Student: How can a nanobody hold a surface that is mostly greasy helix, dotted with charge, and edged by a loop offering its bare backbone? The grease asks for nonpolar side chains, the charges for opposite partners, the loop for hydrogen bonds. The target is a zinc ribbon domain-containing protein from Nitrososphaerota, and I have both starting sequences.
Target sequence: MNTCKLCDNTVENKGKFCIYHNNALDNLNSSYVIWKNRVDYIEREQYLKTLLEISTTGTLIKQVIMDELGR
Starting nanobody: EVQLQASGGGLVQAGGSLRLSCAASGRSISDYLMAWFRQAPGKEREFVTAIFGSSSYGSYTDSVKGRFTISRDNAKNTVYLEMNSLKPEDTAVYYCATLEFPFFGDNFRDSGEYYWGQGTQVTVSS

Backbone model:
Amino acid sequence: MNTCKLCDNTVENKGKFCIYHNNALDNLNSSYVIWKNRVDYIEREQYLKTLLEISTTGTLIKQVIMDELGR
Amino acid sequence: EVQLQASGGGLVQAGGSLRLSCAASGRSISDYLMAWFRQAPGKEREFVTAIFGSSSYGSYTDSVKGRFTISRDNAKNTVYLEMNSLKPEDTAVYYCATLEFPFFGDNFRDSGEYYWGQGTQVTVSS
Repeated sequence: MNTCKLCDNTVENKGKFCIYHNNALDNLNSSYVIWKNRVDYIEREQYLKTLLEISTTGTLIKQVIMDELGR
Repeated sequence: EVQLQASGGGLVQAGGSLRLSCAASGRSISDYLMAWFRQAPGKEREFVTAIFGSSSYGSYTDSVKGRFTISRDNAKNTVYLEMNSLKPEDTAVYYCATLEFPFFGDNFRDSGEYYWGQGTQVTVSS
């Protein structure tokens, strides 16, 4: 049984993340789709870096962002 | 609640420059996306530019790239639009607007619609 790339929990369905980080990734992706439609010309990397600057962005969200950015 | 007041509009000749200001009150703008929109006579309101997070980033519609610059001063709770090389086609009422960022913790919230300030008229003569 593989361990989540980002924590000690078990991965979900042979993926790379546990259920909690998969939920965070899903929330991140849904938020990007909505914001891309409301803020013209926002690129994904710019959006992710901005969320890292915002104090209200949660720990699970920041962790999946850092993984995508290779940090 | 955040309240937004745009100012700095006026009449200017083509090729000229203006600086618009958007003063925010009620809340710090550091937690918001700040944007400028404009509405020309007989047209729908259109996106011009937005600034995300810190003042180091901006997004611009193609028609203003290279001519307009957005910036923010969090200490003054104010966003600016520097407009250079103005054209008659830039004539419009300019509005500043804001969205909340989508996360409070790990919960996604739909940020809903933009919150709009009062506009300021920019008129560019030939």

Tutor: On the target, W35, V39, L51 and I54 supply much of the grease, R38 and E53 the charge, and T56 to I61 the exposed backbone. On the binder, CDR3 does most of the modelled work, helped by L33 in CDR1 and F52 in CDR2. Residues are numbered straight along each chain, not by an antibody scheme. Every structure and ranking here is a computer prediction; no experiment stands behind any of them. A candidate replaces the parent sequence only if it is predicted to bind better.

Student: The first candidate is F52Y/Y57R in CDR2 with L99H in CDR3. Any predicted binding penalty?

Tutor: Yes, a penalty is predicted, so the parent sequence stays. There, F52 lies against target V39, I42 and T50, Y57 against Q46, and L99 against W35. The new side chains have no reliably modelled position. Each is more polar than the one it replaces, which probably suits this nonpolar area less well, but the three can't be separated.

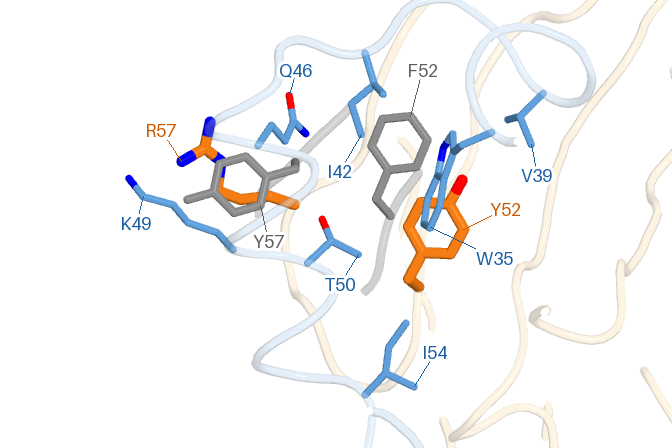
F52Y and Y57R near target W35, V39, I42, Q46, K49, T50 and I54, with the old side chains gray, the new ones orange and the target blue. Each close-up shows one of several predicted models, with close polar atoms joined by dashes; the text follows the consensus of the predictions, so the two can differ.

Student: Next, F52S/E100I/D106W. Is that predicted to be harmful or helpful?

Tutor: Very harmful, by the prediction. F52 has the nonpolar contacts just described, while E100 only grazes W35. D106 does much more: its side chain hydrogen-bonds to the backbone of target T59, L60 and I61, and its own backbone bonds to N27. Again the new contacts can't be read with confidence. Tryptophan has no carboxylate to replace those bonds, a plausible part of the loss.

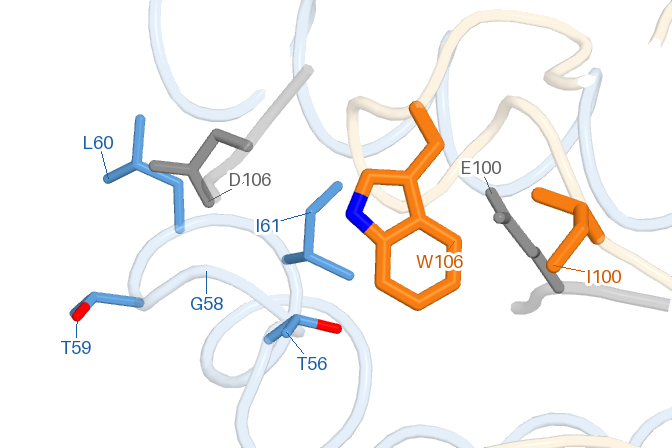
D106W and E100I, laid onto the earlier design's pose, near target T56, G58, T59, L60 and I61.

Student: Now a single substitution in CDR3, F104R. How would you rate it: helps, hurts or neutral?

Tutor: It helps, according to the model, and R104 joins the parent sequence. F104 rests on target T56; R104 has only a slight contact there, while D110 gains one with I34. Perhaps a charged side chain is simply more at ease than phenylalanine at this lightly covered spot, though the contacts alone don't explain the gain.

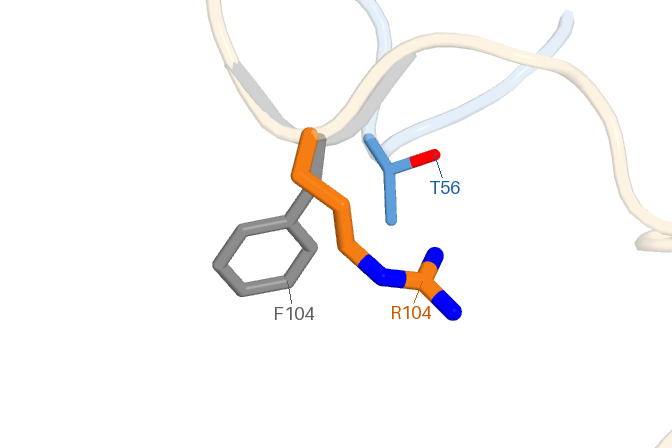
F104R beside target T56.

Student: S54D/S59F changes two CDR2 serines. Any predicted penalty?

Tutor: None, and no bonus either: it ranks about level, so neither change is kept. S54's backbone bond to target E53 gives way to a D54 side-chain bond to the backbone of target S55. S59 gives up a bond to the D40 backbone, and F59 covers V39, I42, Q46 and T50 instead. Meanwhile F52 leaves V39 and I42 for W35 and I54, and F101 loses W35. Gains and losses may roughly cancel.

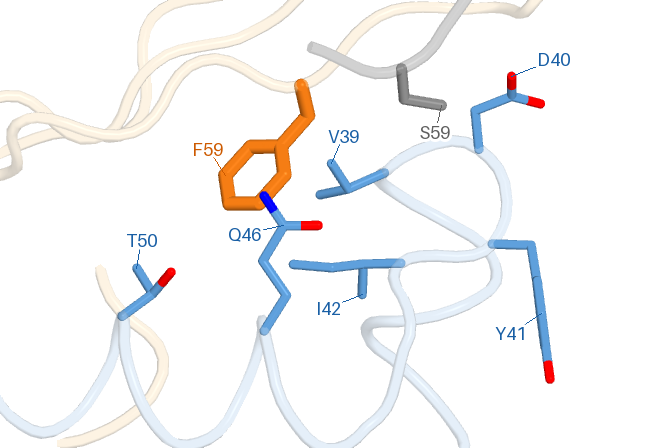
S59F near target V39, D40, Y41, I42, Q46 and T50.

Student: N107W puts a large aromatic in CDR3. Harmful or helpful?

Tutor: Harmful, it is predicted. N107 merely grazes target N27, and W107 finds no steady contact at all. The added bulk apparently buys nothing here.

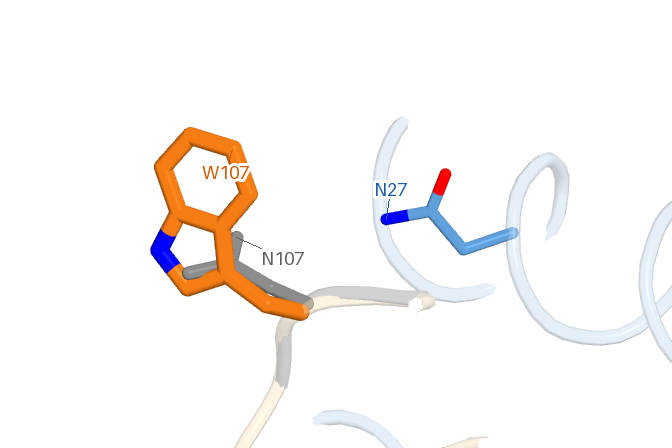
N107W near target N27.

Student: And Y114R, near the end of CDR3: helps, hurts or neutral?

Tutor: It hurts, in the prediction. Y114's side chain hydrogen-bonds to the backbone of target R38. R114 still lies against R38 but loses that bond, and G112's backbone bond to R38 goes too. Two positive charges side by side likely repel.

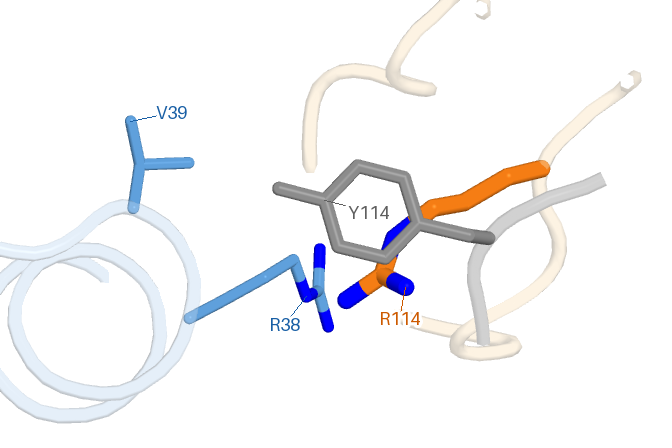
Y114R near target R38 and V39.

Student: F52L/S59F/P102R alters two CDR2 positions and one in CDR3. Is a binding penalty predicted?

Tutor: None; the model gives it a bonus, and all three changes enter the parent sequence. L52 now meets target W35, T50 and I54, where F52 had V39, I42 and T50. F59 trades a bond to the D40 backbone for contact with W35, Q46 and T50. P102 leaves S31 and W35, and R102 only skims T56. The larger nonpolar surface at 59 may contribute, but the trio shares the credit.

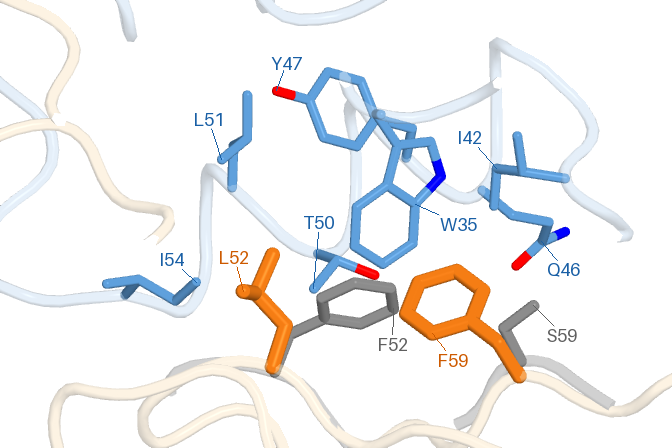
F52L and S59F, with the old binder laid onto the new pose, near target W35, I42, Q46, Y47, T50, L51 and I54.

Student: On that new parent, Y57Q/S111E. Harmful or helpful?

Tutor: Helpful, on the model's ranking, so both are carried forward. Yet Y57 gives up its contact with target Q46, Q57 only brushes E53, and position 111 has no steady contact before or after. The contacts don't explain this gain.

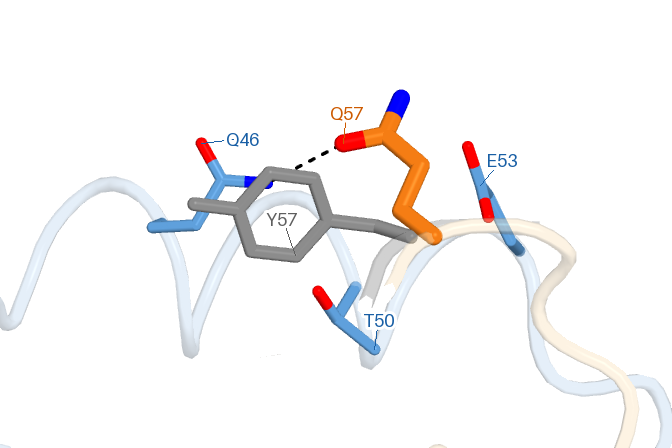
Y57Q near target Q46, T50 and E53.

Student: N107W comes up again, now on the updated parent. How does it rate?

Tutor: It hurts, and by a large predicted margin this time. W107 just reaches target N27, while L33 loses W35 and F59 loses Y41 and Y47. The bulky ring may be disturbing its neighbors' fit.

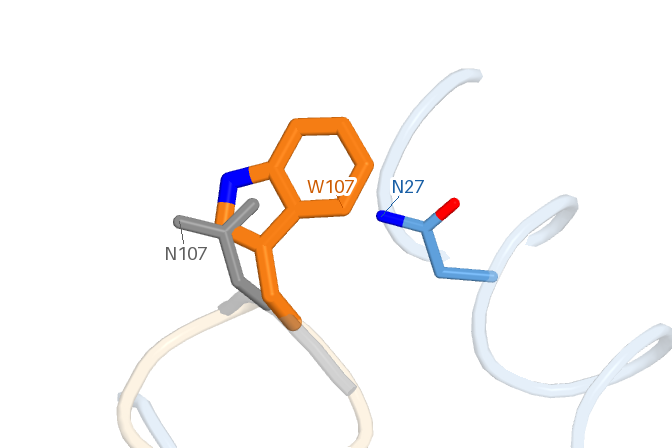
N107W, on the updated parent, near target N27.

Student: What about R104D/G105A, side by side in CDR3? Any predicted penalty?

Tutor: Yes, a heavy one. G105 pairs backbone to backbone with target T56 and G58; A105 loses those bonds and only grazes G58 and T59. D104, like R104, makes slight contact. The lost backbone pairing is the likelier cause, though the charge reversal at 104 came along with it.

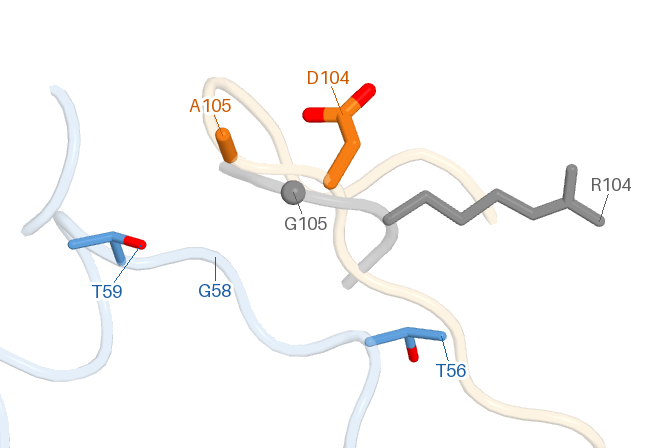
G105A and R104D near target T56, G58 and T59.

Student: F103N/D106G: harmful or helpful?

Tutor: Very harmful, by prediction. F103 covers target N27, S31, L51 and I61, and D106 holds the backbone around L60 and I61. Neither replacement has a trustworthy modelled position. Asparagine is smaller and polar, and glycine has no side chain to bond with, so both changes could cost binding.

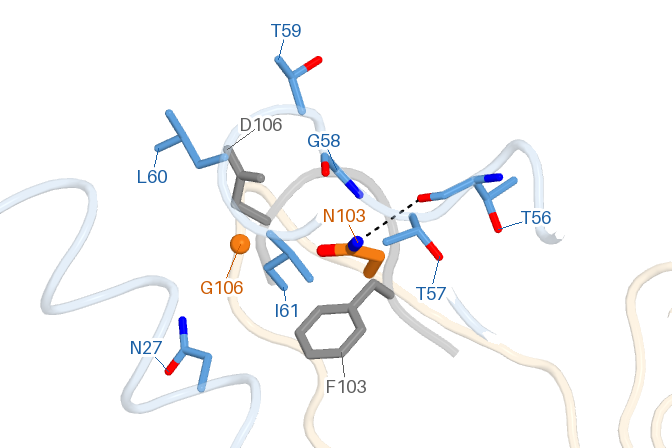
F103N and D106G near target N27, T56, T57, G58, T59, L60 and I61.

Student: Then S55D/F108R/G112K, which adds three charges. Helps, hurts or neutral?

Tutor: It hurts badly, as modelled. Binder S55 hydrogen-bonds to target E53, F108 covers S31 and I34, and G112's backbone bonds to R38. The new contacts are too uncertain to read. On charge alone, D55 would face E53 and K112 would face R38, like against like, but the blame can't be divided.

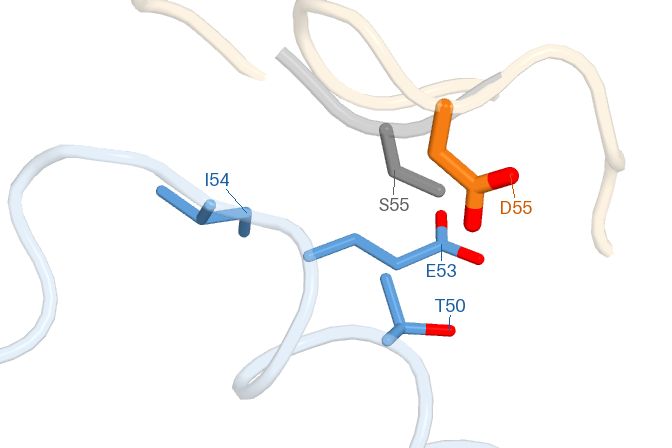
S55D, laid onto the earlier design's pose, near target T50, E53 and I54.

Student: L33G is a single substitution in CDR1. Is a penalty predicted?

Tutor: Yes, a large one. L33 rests on target W35, and G33 touches nothing steadily. L99 picks up W35 and L52 reaches I42, evidently without making up the difference. Losing a nonpolar side chain beside a tryptophan is the simplest explanation.

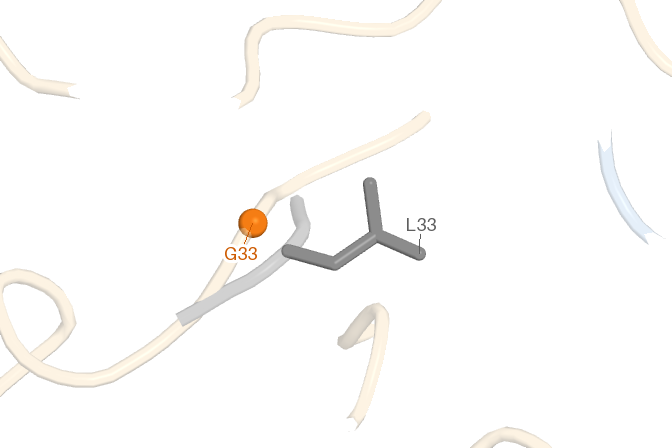
L33G, with the old binder laid onto the new pose and no target residue close enough to be drawn.

Student: L52P/R102L/R104K returns to three positions already altered. Harmful or helpful?

Tutor: Very harmful, the model says. P52 keeps target T50 but swaps W35 and I54 for E53, and F59 loses Y41 and Y47. L102 does gain W35, yet the candidate still falls far behind. K104 keeps the positive charge and the slight contact with T56. Less nonpolar contact at 52 may matter most, but that isn't isolated.

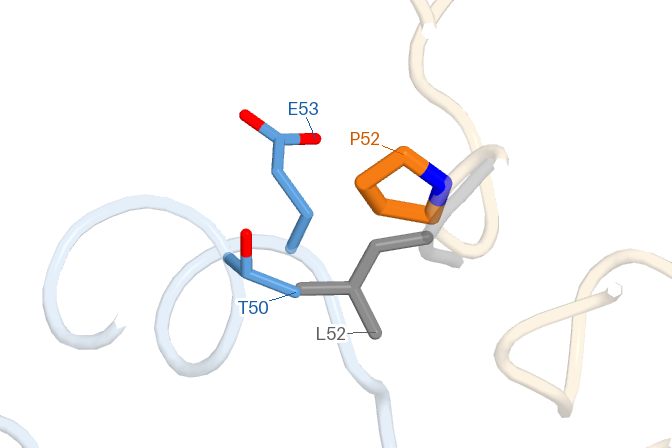
L52P, with the old binder laid onto the new pose, near target T50 and E53.

Student: How does F108L/D110P rate?

Tutor: It hurts, again by a wide predicted margin. D110 forms a salt bridge with target R38, which proline cannot make. F108 leaves S31 and I34, with L108 keeping only a backbone bond to W35. The whole pose shifts, and L33 loses W35. The missing charge pair is a reasonable suspect, not a proven one.

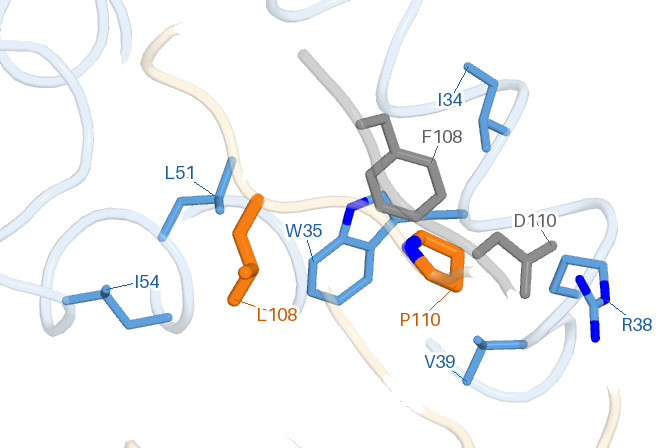
F108L and D110P, with the old binder laid onto the new pose, near target I34, W35, R38, V39, L51 and I54.

Student: F103Q changes that phenylalanine alone. Any predicted penalty?

Tutor: Yes, a severe one. Q103 keeps the backbone bond to target T56 but loses N27, S31, L51 and I61. Since the backbone bond survives, the loss probably comes from replacing an aromatic side chain with a polar one.

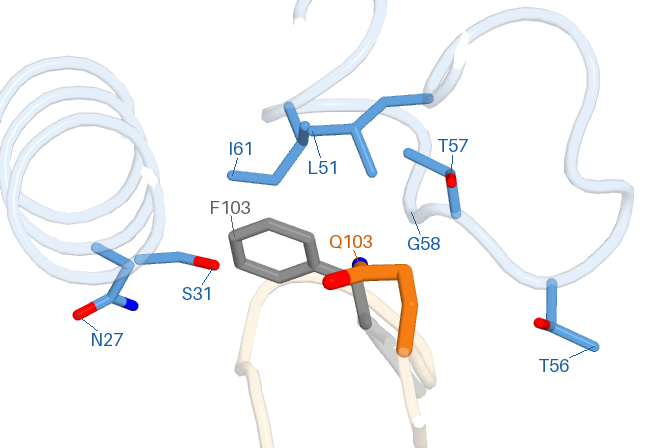
F103Q near target N27, S31, L51, T56, T57, G58 and I61.

Student: F59S puts the original serine back. Harmful or helpful?

Tutor: Harmful, by a plain predicted margin. F59 touches target W35, Y41, Q46, Y47 and T50; S59 reaches only V39. In this parent, then, the phenylalanine earns its place, probably through its larger nonpolar surface.

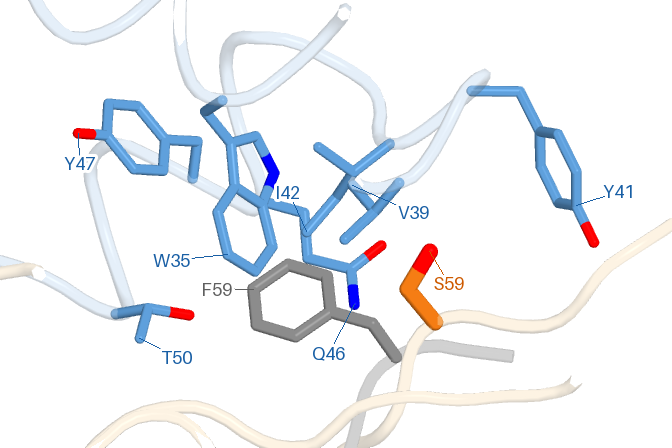
F59S near target W35, V39, Y41, I42, Q46, Y47 and T50.

Student: L99I/G105D/D106P: helps, hurts or neutral?

Tutor: It hurts greatly, in the prediction. L99 only skims R38 here, but G105 and D106 supply the bonds to the target's loop backbone. The new side chains can't be placed reliably. Proline cannot replace the aspartate's side-chain bonds, which may explain part of the drop.

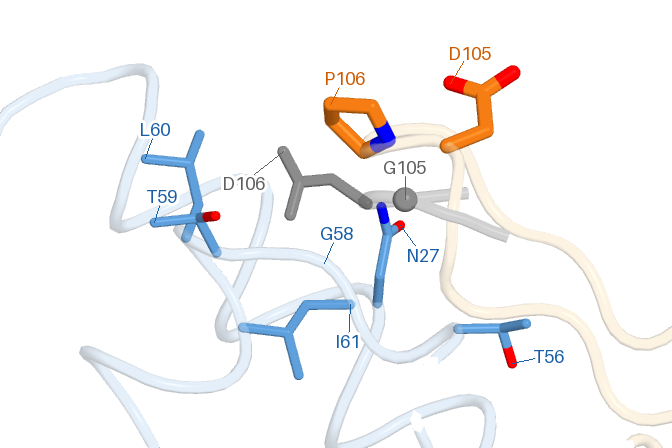
D106P and G105D near target N27, T56, G58, T59, L60 and I61.

Student: S54D/R109Y/G112P spans CDR2 and CDR3. Is a penalty predicted?

Tutor: None; it's a predicted bonus, and all three are kept. D54 hydrogen-bonds to target S55, to both side chain and backbone, where S54 had only slight contact. P112 loses G112's backbone bond to R38, and position 109 has no steady contact either way. The new polar bonds may help, but the three changes aren't separated.

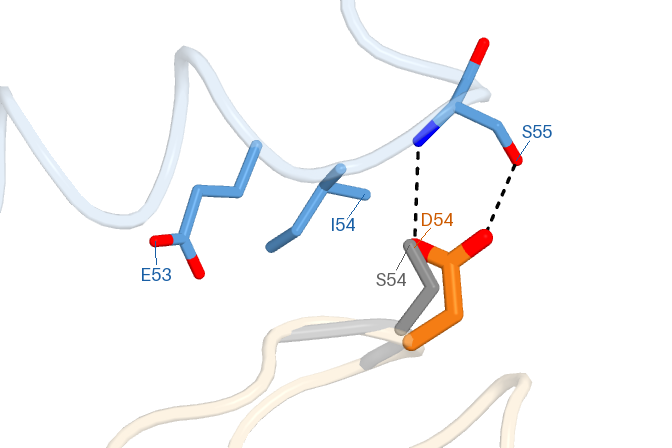
S54D near target E53, I54 and S55.

Student: So where does the parent sequence end up?

Tutor: This last candidate is the overall best, predicted to be far better than the start. It carries F52L, S54D, Y57Q, S59F, P102R, F104R, R109Y, S111E and G112P.
Final nanobody: EVQLQASGGGLVQAGGSLRLSCAASGRSISDYLMAWFRQAPGKEREFVTAILGDSSQGFYTDSVKGRFTISRDNAKNTVYLEMNSLKPEDTAVYYCATLEFRFRGDNFYDEPEYYWGQGTQVTVSS

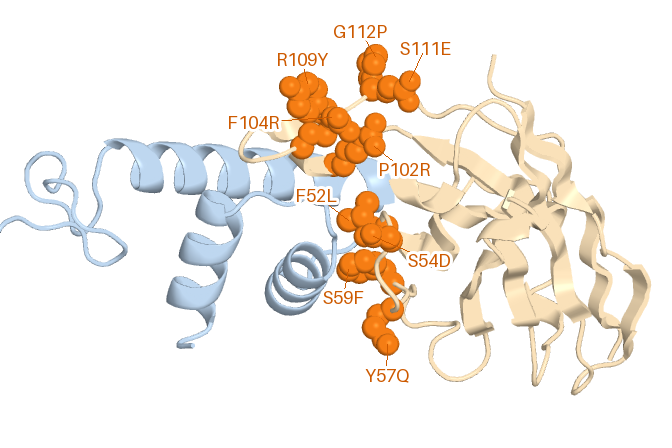
The whole final complex, with the target pale blue, the binder pale orange and the side chains that differ from the start shown as orange spheres.

Student: What does this target want from a binder?

Tutor: The predictions favor nonpolar side chains against the helices. L33 and F103 have the clearest support, since changing either alone is very costly. F59 beats serine in the later parent, though adding it earlier alongside S54D made no difference. Leucine suits 52, and F108 looks worth keeping, but those rest on combined changes.

Student: And the polar positions?

Tutor: Keep D106 and G105 for the loop backbone, and D110 opposite target R38; every candidate that altered them fell, always with other changes aboard. Y114 has cleaner evidence: arginine there, tested alone, is predicted to hurt. At 104, arginine alone outranks phenylalanine.

Student: What should I avoid?

Tutor: Avoid polar replacements at 103, tryptophan at 107, and positive charge near target R38. Be wary of aspartate at 55, facing E53, though it was never tested alone. Aspartate next door at 54 is tolerated, so charge has to be judged position by position. G112 can apparently change too: proline sits in the final design, where E111's backbone bonds to R38. The gains involving 57, 109 and 111 remain unexplained by contacts, so treat them as observations, not rules.